User: How can a small protein grip a surface where oily side chains sit among charged ones, covering the former without stranding the latter? The target is 6-carboxy-5,6,7,8-tetrahydropterin synthase from Lactobacillus.

Target sequence: MEKGRGSYKIISFLNAFTTFRMGNHIGSRNANTFEITCYIQTTKNFVTFSELEDAVNNVVRSLTDKDLNMLPKFANKDFSVEILTEYLAVMINNELFVNGNRLVKIEVAQSPTKIFCLDFE

Starting 84-residue minibinder: MKSKSLKELIKLAEEAGFSPEKAEKIKKAVRKEGEYFMLAVGGYLIALDSEGEILKIRKFKADEEEKEASKARLEEFLEKVEKQ

Predicted starting complex, target first:
């Protein structure tokens, strides 16, 4: 027998730097504010927003004020919002699923009009 | 005969350094939860349905931090489910 299902929506903001690369040349360093939207479902009877926020923000805070191009994942490459989104999906879901929560969708806005989305459902 | 989804999970788990036994434990644990599940195994994000069948796979270029964190969390999950 199937129960009705809703999703919890958690929005967090990541302030981080990116450095543009053109082959061997290192370009300007840019300050960014990424809007990260997580859609989360739970297997538990109830969960608090604080629990979900903590899971998301533990990951977001680990990147705050860093140059994302210094991460091993981006070394010697142009920044890619798709790669950032994959990293966030992995790390955020890792903080969620051991407690009966799961990430079903993530959206990462590089700007209000440039958003990459991963849907796992 | 094993399903395609189980064979594929076993292959991915072996690439991530897990035995075929561990892959079967993963599937059983997901089925015990009875709900949609998303896991990171090696360099793959894998969405599993409530039956433990693979819905979607996305290959990504995992660094060592991601691989280690994902492995640790998966092991923690499997232990929790076994203790229930």

Reply: It has to match both shape and polarity. All structures and outcomes here are computed, with none measured experimentally. Each round is compared with the reference, the best design so far. Changed residues always belong to the binder, and their contact partners to the target.

User: Ala47 grazes target Phe120. On the binder's third helix, Glu66 forms a salt bridge with Lys73, Ala69 touches Met91, and Arg73 pairs with Glu95. What happens to binding with Ala47Val/Glu66Lys/Ala69Thr/Arg73Ile?

Reply: Predicted binding gets much weaker, with no reliable placement of the binder. Removing the salt bridges and putting a lysine near target Lys73 may contribute.

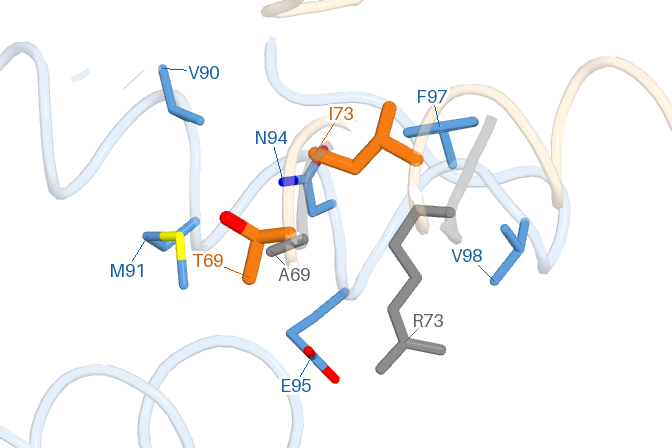
Arg73Ile and Ala69Thr are overlaid on the reference pose near target Met91 and Glu95, with old side chains gray, new ones orange and target residues blue. The close-ups each come from a single predicted structure, whose polar contacts are dashed; the text goes by what most predictions agree on, which may be fewer bonds.

User: Lys61's backbone bonds to target Lys73, Phe77 contacts Phe97, and Lys80 hydrogen-bonds to Val98 and Asn99. Is binding preserved in Lys61Glu/Phe77Met/Lys80Asp?

Reply: No, it is predicted to fall sharply, and the pose becomes uncertain. Losing an aromatic ring and Lys80's reach could outweigh any relief of repulsion between binder Lys61 and target Lys77.

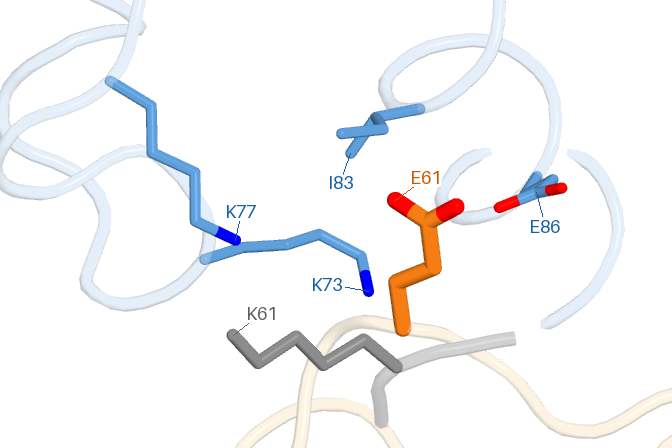
Lys61Glu is overlaid on the reference pose near target Lys73, Lys77 and Glu86.

User: Leu39 and Phe77 touch target Phe97, Arg58 pairs with Glu86, and Phe60 meets Val90. Does Leu39Ile/Arg58Phe/Phe60Leu/Phe77Trp bring stronger binding?

Reply: Yes, stronger binding is predicted, and this becomes the reference. Ile39 keeps Phe97, Trp77 covers both Phe97 and Val98, Phe58 meets Phe120, and Leu60 rests against Glu86. Binder Lys61 also gains a backbone hydrogen bond to Glu86. Broader nonpolar contact plausibly repays the lost salt bridge, though no single change can take the credit.

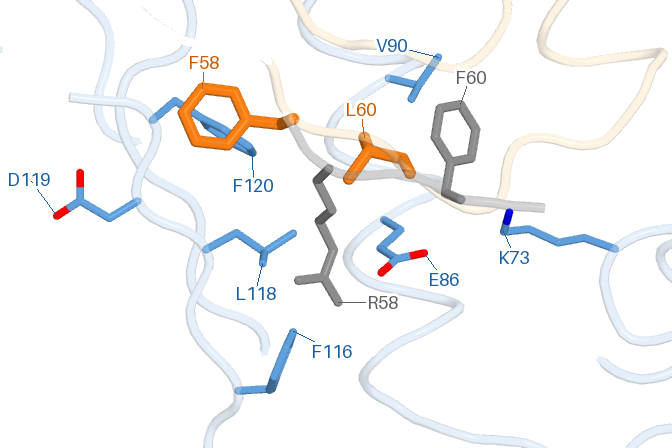
Arg58Phe and Phe60Leu appear with target Glu86, Val90 and Phe120.

User: Lys56 hydrogen-bonds to the backbone of target Glu121, Lys61 bonds through its own backbone to Lys73 and Glu86, and Asp63 bonds to Lys73. What is the expected affinity change for Lys56Met/Lys61Gln/Asp63Trp?

Reply: A large decrease, without a dependable bound structure. Methionine cannot donate lysine's hydrogen bond, and tryptophan may crowd the loop.

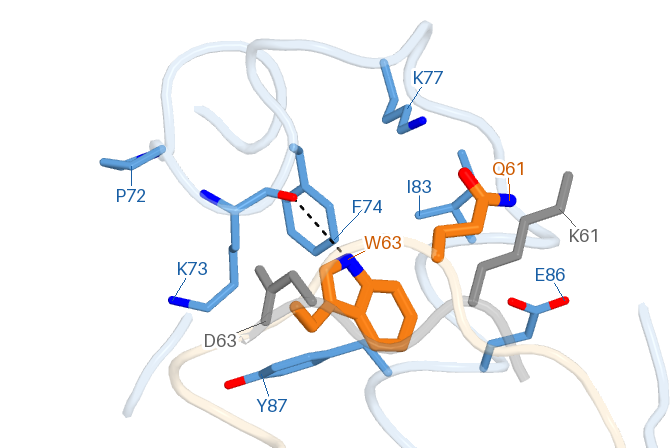
Asp63Trp and Lys61Gln appear with target Lys73, Lys77 and Glu86.

User: Ile39 touches target Phe97, Ala69 touches Met91, and Arg73 lies across Asn94, Phe97 and Val98 while pairing with Glu95. What happens with Ile39Thr/Ala69Val/Arg73Gln?

Reply: Modelled binding gets far weaker, and no clear arrangement emerges. Possibly the lost charge and reduced nonpolar surface around target Phe97 add to valine's poor fit in helices.

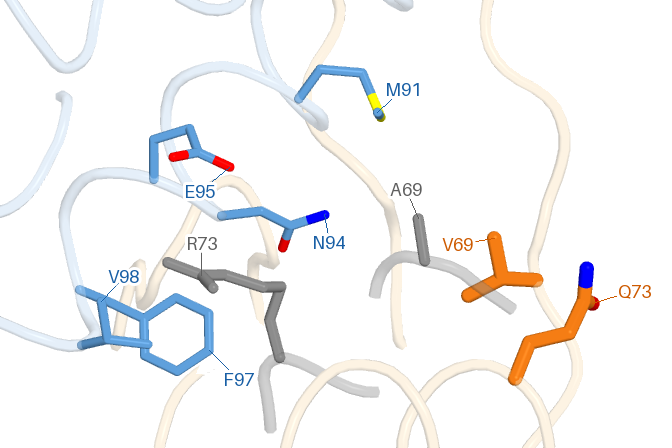
Arg73Gln and Ala69Val are overlaid on the reference pose near target Met91, Glu95 and Phe97.

User: Met38 nestles against target Asn93, Leu103 and Phe120, Asp63 bonds to Lys73, and Glu65 skims Pro72. Is binding preserved in Met38Tyr/Asp63Phe/Glu65Trp?

Reply: No, it is greatly reduced in the prediction, which cannot settle on a pose. The new rings may be too bulky, particularly where flexible methionine fits between several neighbors.

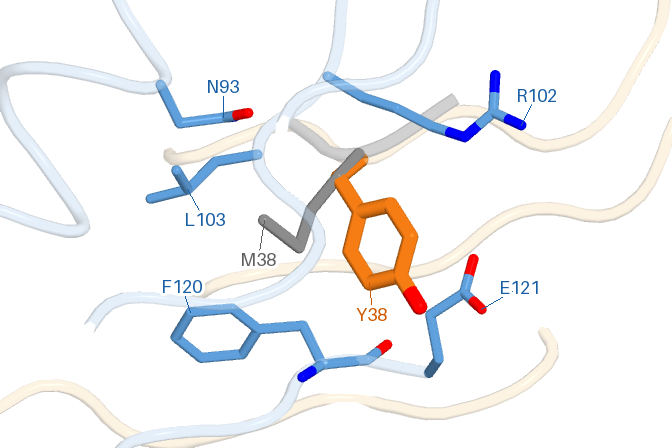
Met38Tyr is overlaid on the reference pose near target Asn93, Leu103 and Phe120.

User: Ile39 contacts target Phe97, while Lys61 and Asp63 both hydrogen-bond to Lys73. Does Ile39Ser/Lys61Met/Asp63Gly bind more strongly than the reference?

Reply: No, computed binding weakens. Ser39 still touches Phe97, but Met61 keeps only the backbone bond to Glu86, and Gly63 has no lasting contact. A looser loop and a smaller side chain against Phe97 are plausible causes.

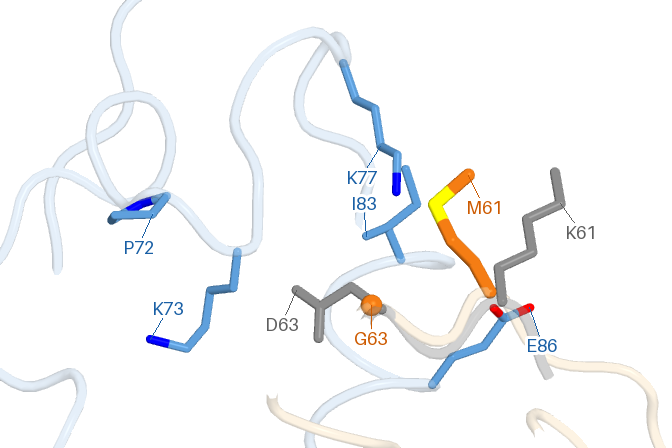
Lys61Met and Asp63Gly appear with target Lys73 and Glu86.

User: Tyr36 hydrogen-bonds to target Arg102, Met38 lies against Asn93, Leu103 and Phe120, and Asp63 bonds to Lys73. What affinity change is expected for Tyr36Glu/Met38Gln/Asp63Asn?

Reply: An increase, so these changes carry forward. Glu36 forms a salt bridge with Arg5, and Asn63 leans on Lys73. Gln38 retains the backbone bond to Asn93 and adds hydrogen bonds to Asn93, Arg102 and the Leu103 backbone. An amide both donates and accepts such bonds, so it probably suits this polar niche, although its contribution is not isolated here.

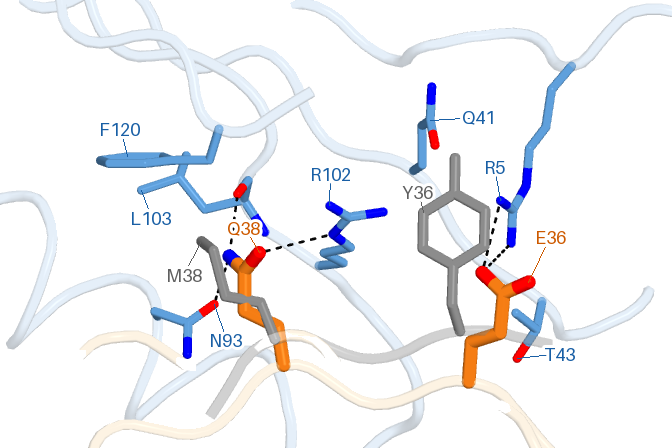
Met38Gln and Tyr36Glu appear with target Arg5, Asn93, Arg102 and Leu103.

User: Arg73 contacts target Asn94, Phe97 and Val98 and pairs with Glu95. What happens with Arg73Val alone?

Reply: Nothing really; predicted binding is roughly unchanged, and the reference keeps arginine. Val73 still touches Asn94 and Phe97 but gives up Val98 and the salt bridge. That suggests the charge pair adds little, and cautions against blaming its loss for the earlier declines.

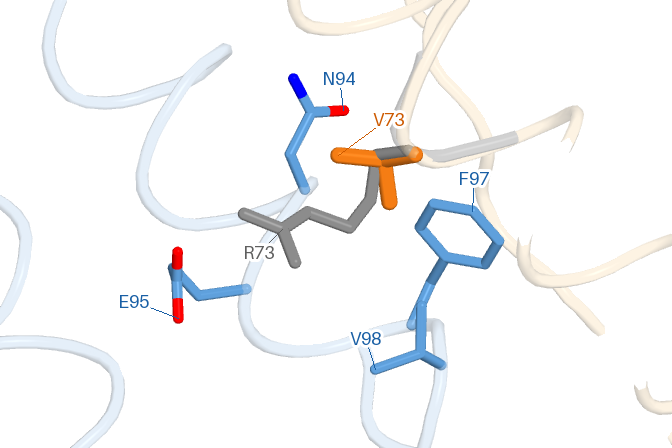
Arg73Val appears with target Asn94, Glu95, Phe97 and Val98.

User: Phe58 meets target Phe120, Glu65 grazes Pro72 and Tyr87, Ser70 bonds to Asn94, and Trp77 covers Phe97 and Val98. Is binding preserved in Phe58Tyr/Glu65Tyr/Ser70Gly/Trp77Phe?

Reply: No, computed binding drops steeply, leaving no trustworthy contacts. Glycine removes a hydrogen-bonding hydroxyl and may loosen the helix, while phenylalanine offers less surface than tryptophan.

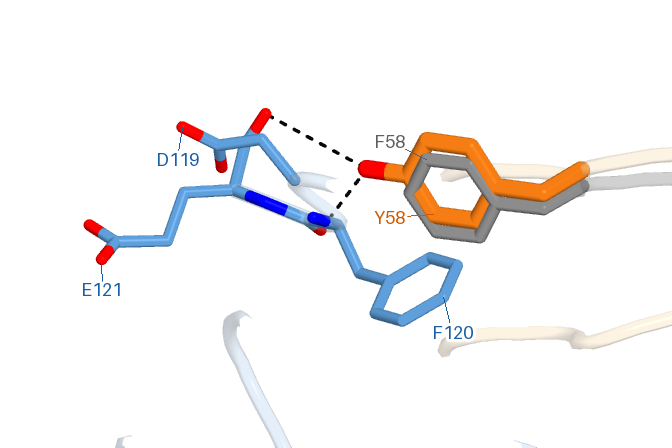
Phe58Tyr appears with target Asp119, Phe120 and Glu121.

User: Glu36 pairs with target Arg5, Ala40 lightly brushes Val90, and Asn63 rests on Lys73. Does Glu36Gln/Ala40Val/Asn63Arg strengthen binding?

Reply: No, it is predicted to weaken. Val40 gains contact with Val90, but Gln36 trades the salt bridge for contact with Arg102, and binder Gln38 loses its hydrogen bond to that arginine. Arg63 only skims the area around Lys73 and Lys77, perhaps because like charges repel.

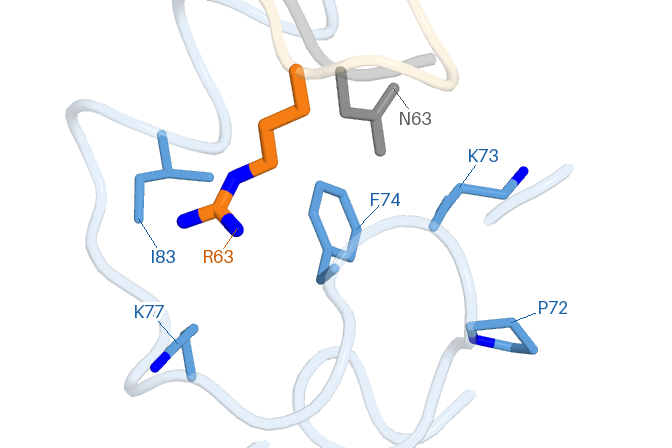
Asn63Arg appears with target Lys73, Phe74 and Lys77.

User: Gln38 hydrogen-bonds to target Asn93, Arg102 and Leu103. What is the expected affinity change for Gln38Asn?

Reply: A large decrease. Asn38 keeps its backbone bond to Asn93 and the bond to Leu103, but loses the side-chain bonds to Asn93 and Arg102. A new salt bridge from binder Glu36 to Arg102 does not compensate. The same amide on a side chain one carbon shorter apparently cannot reach all its partners.

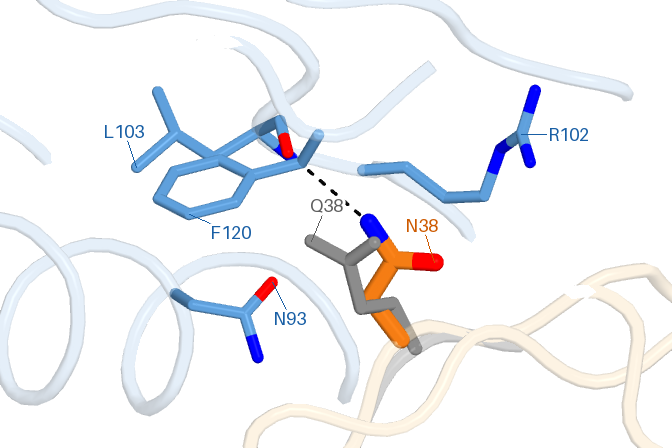
Gln38Asn appears with target Asn93, Arg102 and Leu103.

User: Ala47 hardly reaches target Arg102. What happens if we go with Ala47Leu?

Reply: Predicted binding improves, and leucine joins the reference. Leu47 presses against Arg102, and binder Leu60 now contacts Phe120. Arginine has a nonpolar stem, so leucine probably fills useful space beside it. The gain comes despite binder Lys56 now lying near that arginine's positive charge.

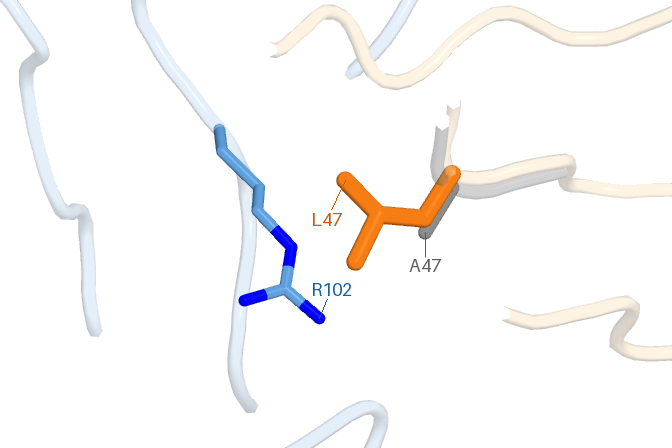
Ala47Leu appears with target Arg102.

User: Glu36 pairs with target Arg5, Glu65 touches Pro72, Glu66 pairs with Lys73, and Arg73 with Glu95. Is binding preserved in Glu36Asp/Glu65Lys/Glu66Gln/Arg73Pro?

Reply: No, modelled binding is much reduced, and the binder's position is unresolved. Proline likely disrupts the third helix, while removing acidic groups may lessen attraction to target Lys73.

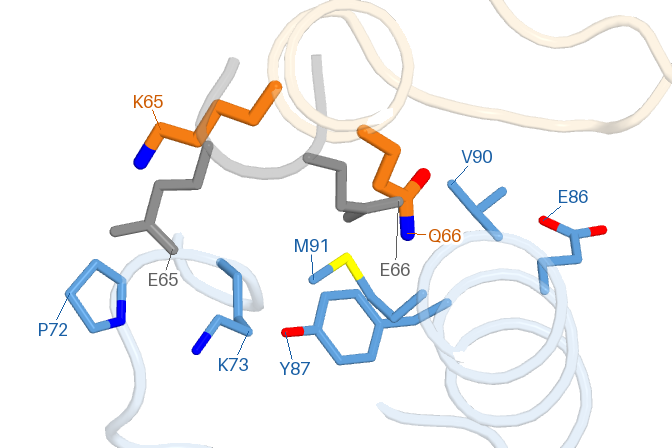
Glu66Gln and Glu65Lys appear with target Pro72, Lys73 and Tyr87.

User: Asn63 rests against target Lys73. Does Asn63Asp bring stronger binding?

Reply: No; predicted binding about matches the reference, which stays as it is. Asp63 only grazes Lys73, suggesting that a nearby opposite charge is not enough by itself.

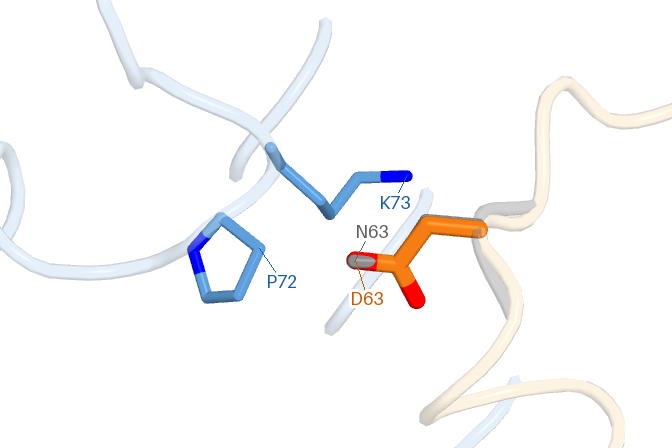
Asn63Asp appears with target Pro72 and Lys73.

User: Glu35 hydrogen-bonds to target Thr43, Ala62 skims Lys73, and Asn63 rests on that lysine. What affinity change is expected for Glu35Thr/Ala62Val/Asn63Asp?

Reply: An increase, making this the reference. Thr35 sits against Thr43, Val62 brushes Glu86 and Val90, and Asp63 now forms a salt bridge with Lys73. Binder Glu66 gains contact with Val90, while binder Lys61 loses its backbone bond to Lys73. Since Asn63Asp alone makes little difference, its companions seem to matter, perhaps by repositioning the loop.

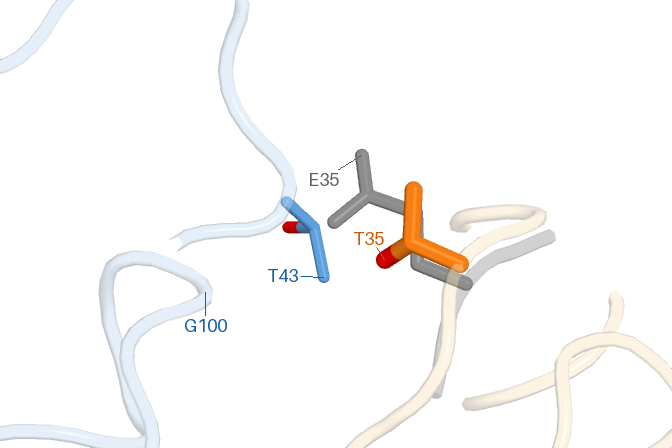
Glu35Thr appears with target Thr43 and Gly100.

User: Ala40 lightly touches target Val90, Asn93 and Asn94, Glu65 grazes Lys73 and Tyr87, Ser70 bonds to Asn94, and Trp77 covers Phe97 and Val98. What happens with Ala40Ile/Glu65Asp/Ser70Pro/Trp77Ile?

Reply: Computed binding gets far weaker, with no convincing complex. Proline removes serine's hydrogen bond and may kink the helix, while isoleucine could crowd binder position 40 and underfill position 77.

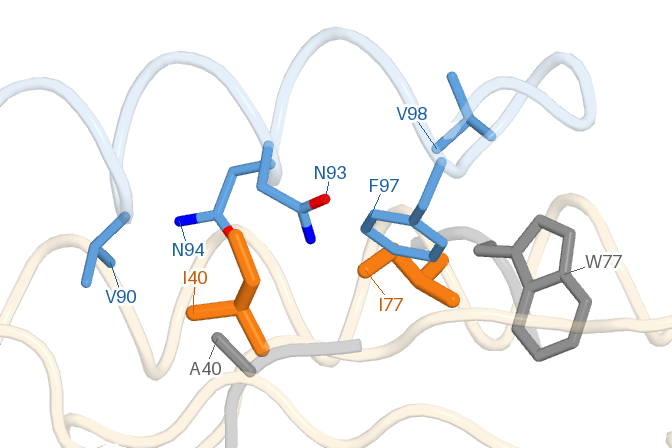
Ala40Ile and Trp77Ile are overlaid on the reference pose near target Val90, Asn94 and Phe97.

User: Which design comes out best?

Reply: The one from the Glu35Thr/Ala62Val/Asn63Asp round, predicted to bind far better than the start, with a confidently modelled interface. Overall it carries Glu35Thr/Tyr36Glu/Met38Gln/Leu39Ile/Ala47Leu/Arg58Phe/Phe60Leu/Ala62Val/Phe77Trp, with Asp63 restored.

Final sequence: MKSKSLKELIKLAEEAGFSPEKAEKIKKAVRKEGTEFQIAVGGYLILLDSEGEILKIFKLKVDEEEKEASKARLEEWLEKVEKQ

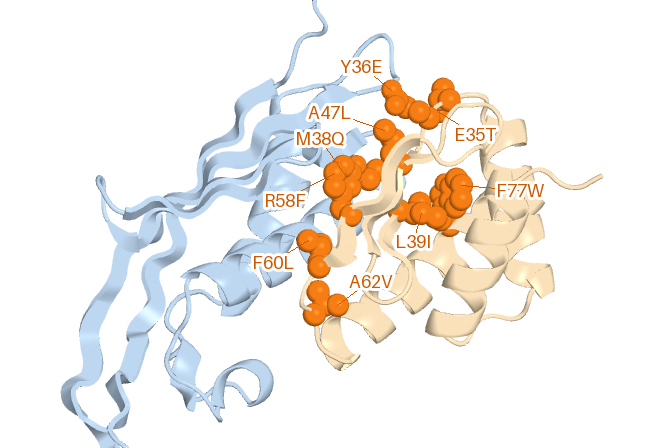
The final complex shows the target in pale blue and the binder in pale orange, with side chains that differ from the start as orange spheres.

User: So what does this target want from a binder?

Reply: The predictions most clearly favor glutamine at binder position 38, long enough to link target Asn93, Arg102 and Leu103, and leucine at 47 against Arg102. Single changes support both.

Grouped changes suggest nonpolar cover from binder Ile39 and Trp77 over target Phe97, and from Phe58 and Leu60 over target Phe120. Around these, the favored design has acidic side chains at 36, facing target Arg5, and at 63 and 66, facing target Lys73, plus Ser70 bonding to target Asn94. Binder position 73 tolerates valine without the salt bridge.

The predictions argue against shortening Gln38 and, less certainly, against proline or glycine in the third helix, bulky or positive residues at 63, and smaller side chains facing target Phe97.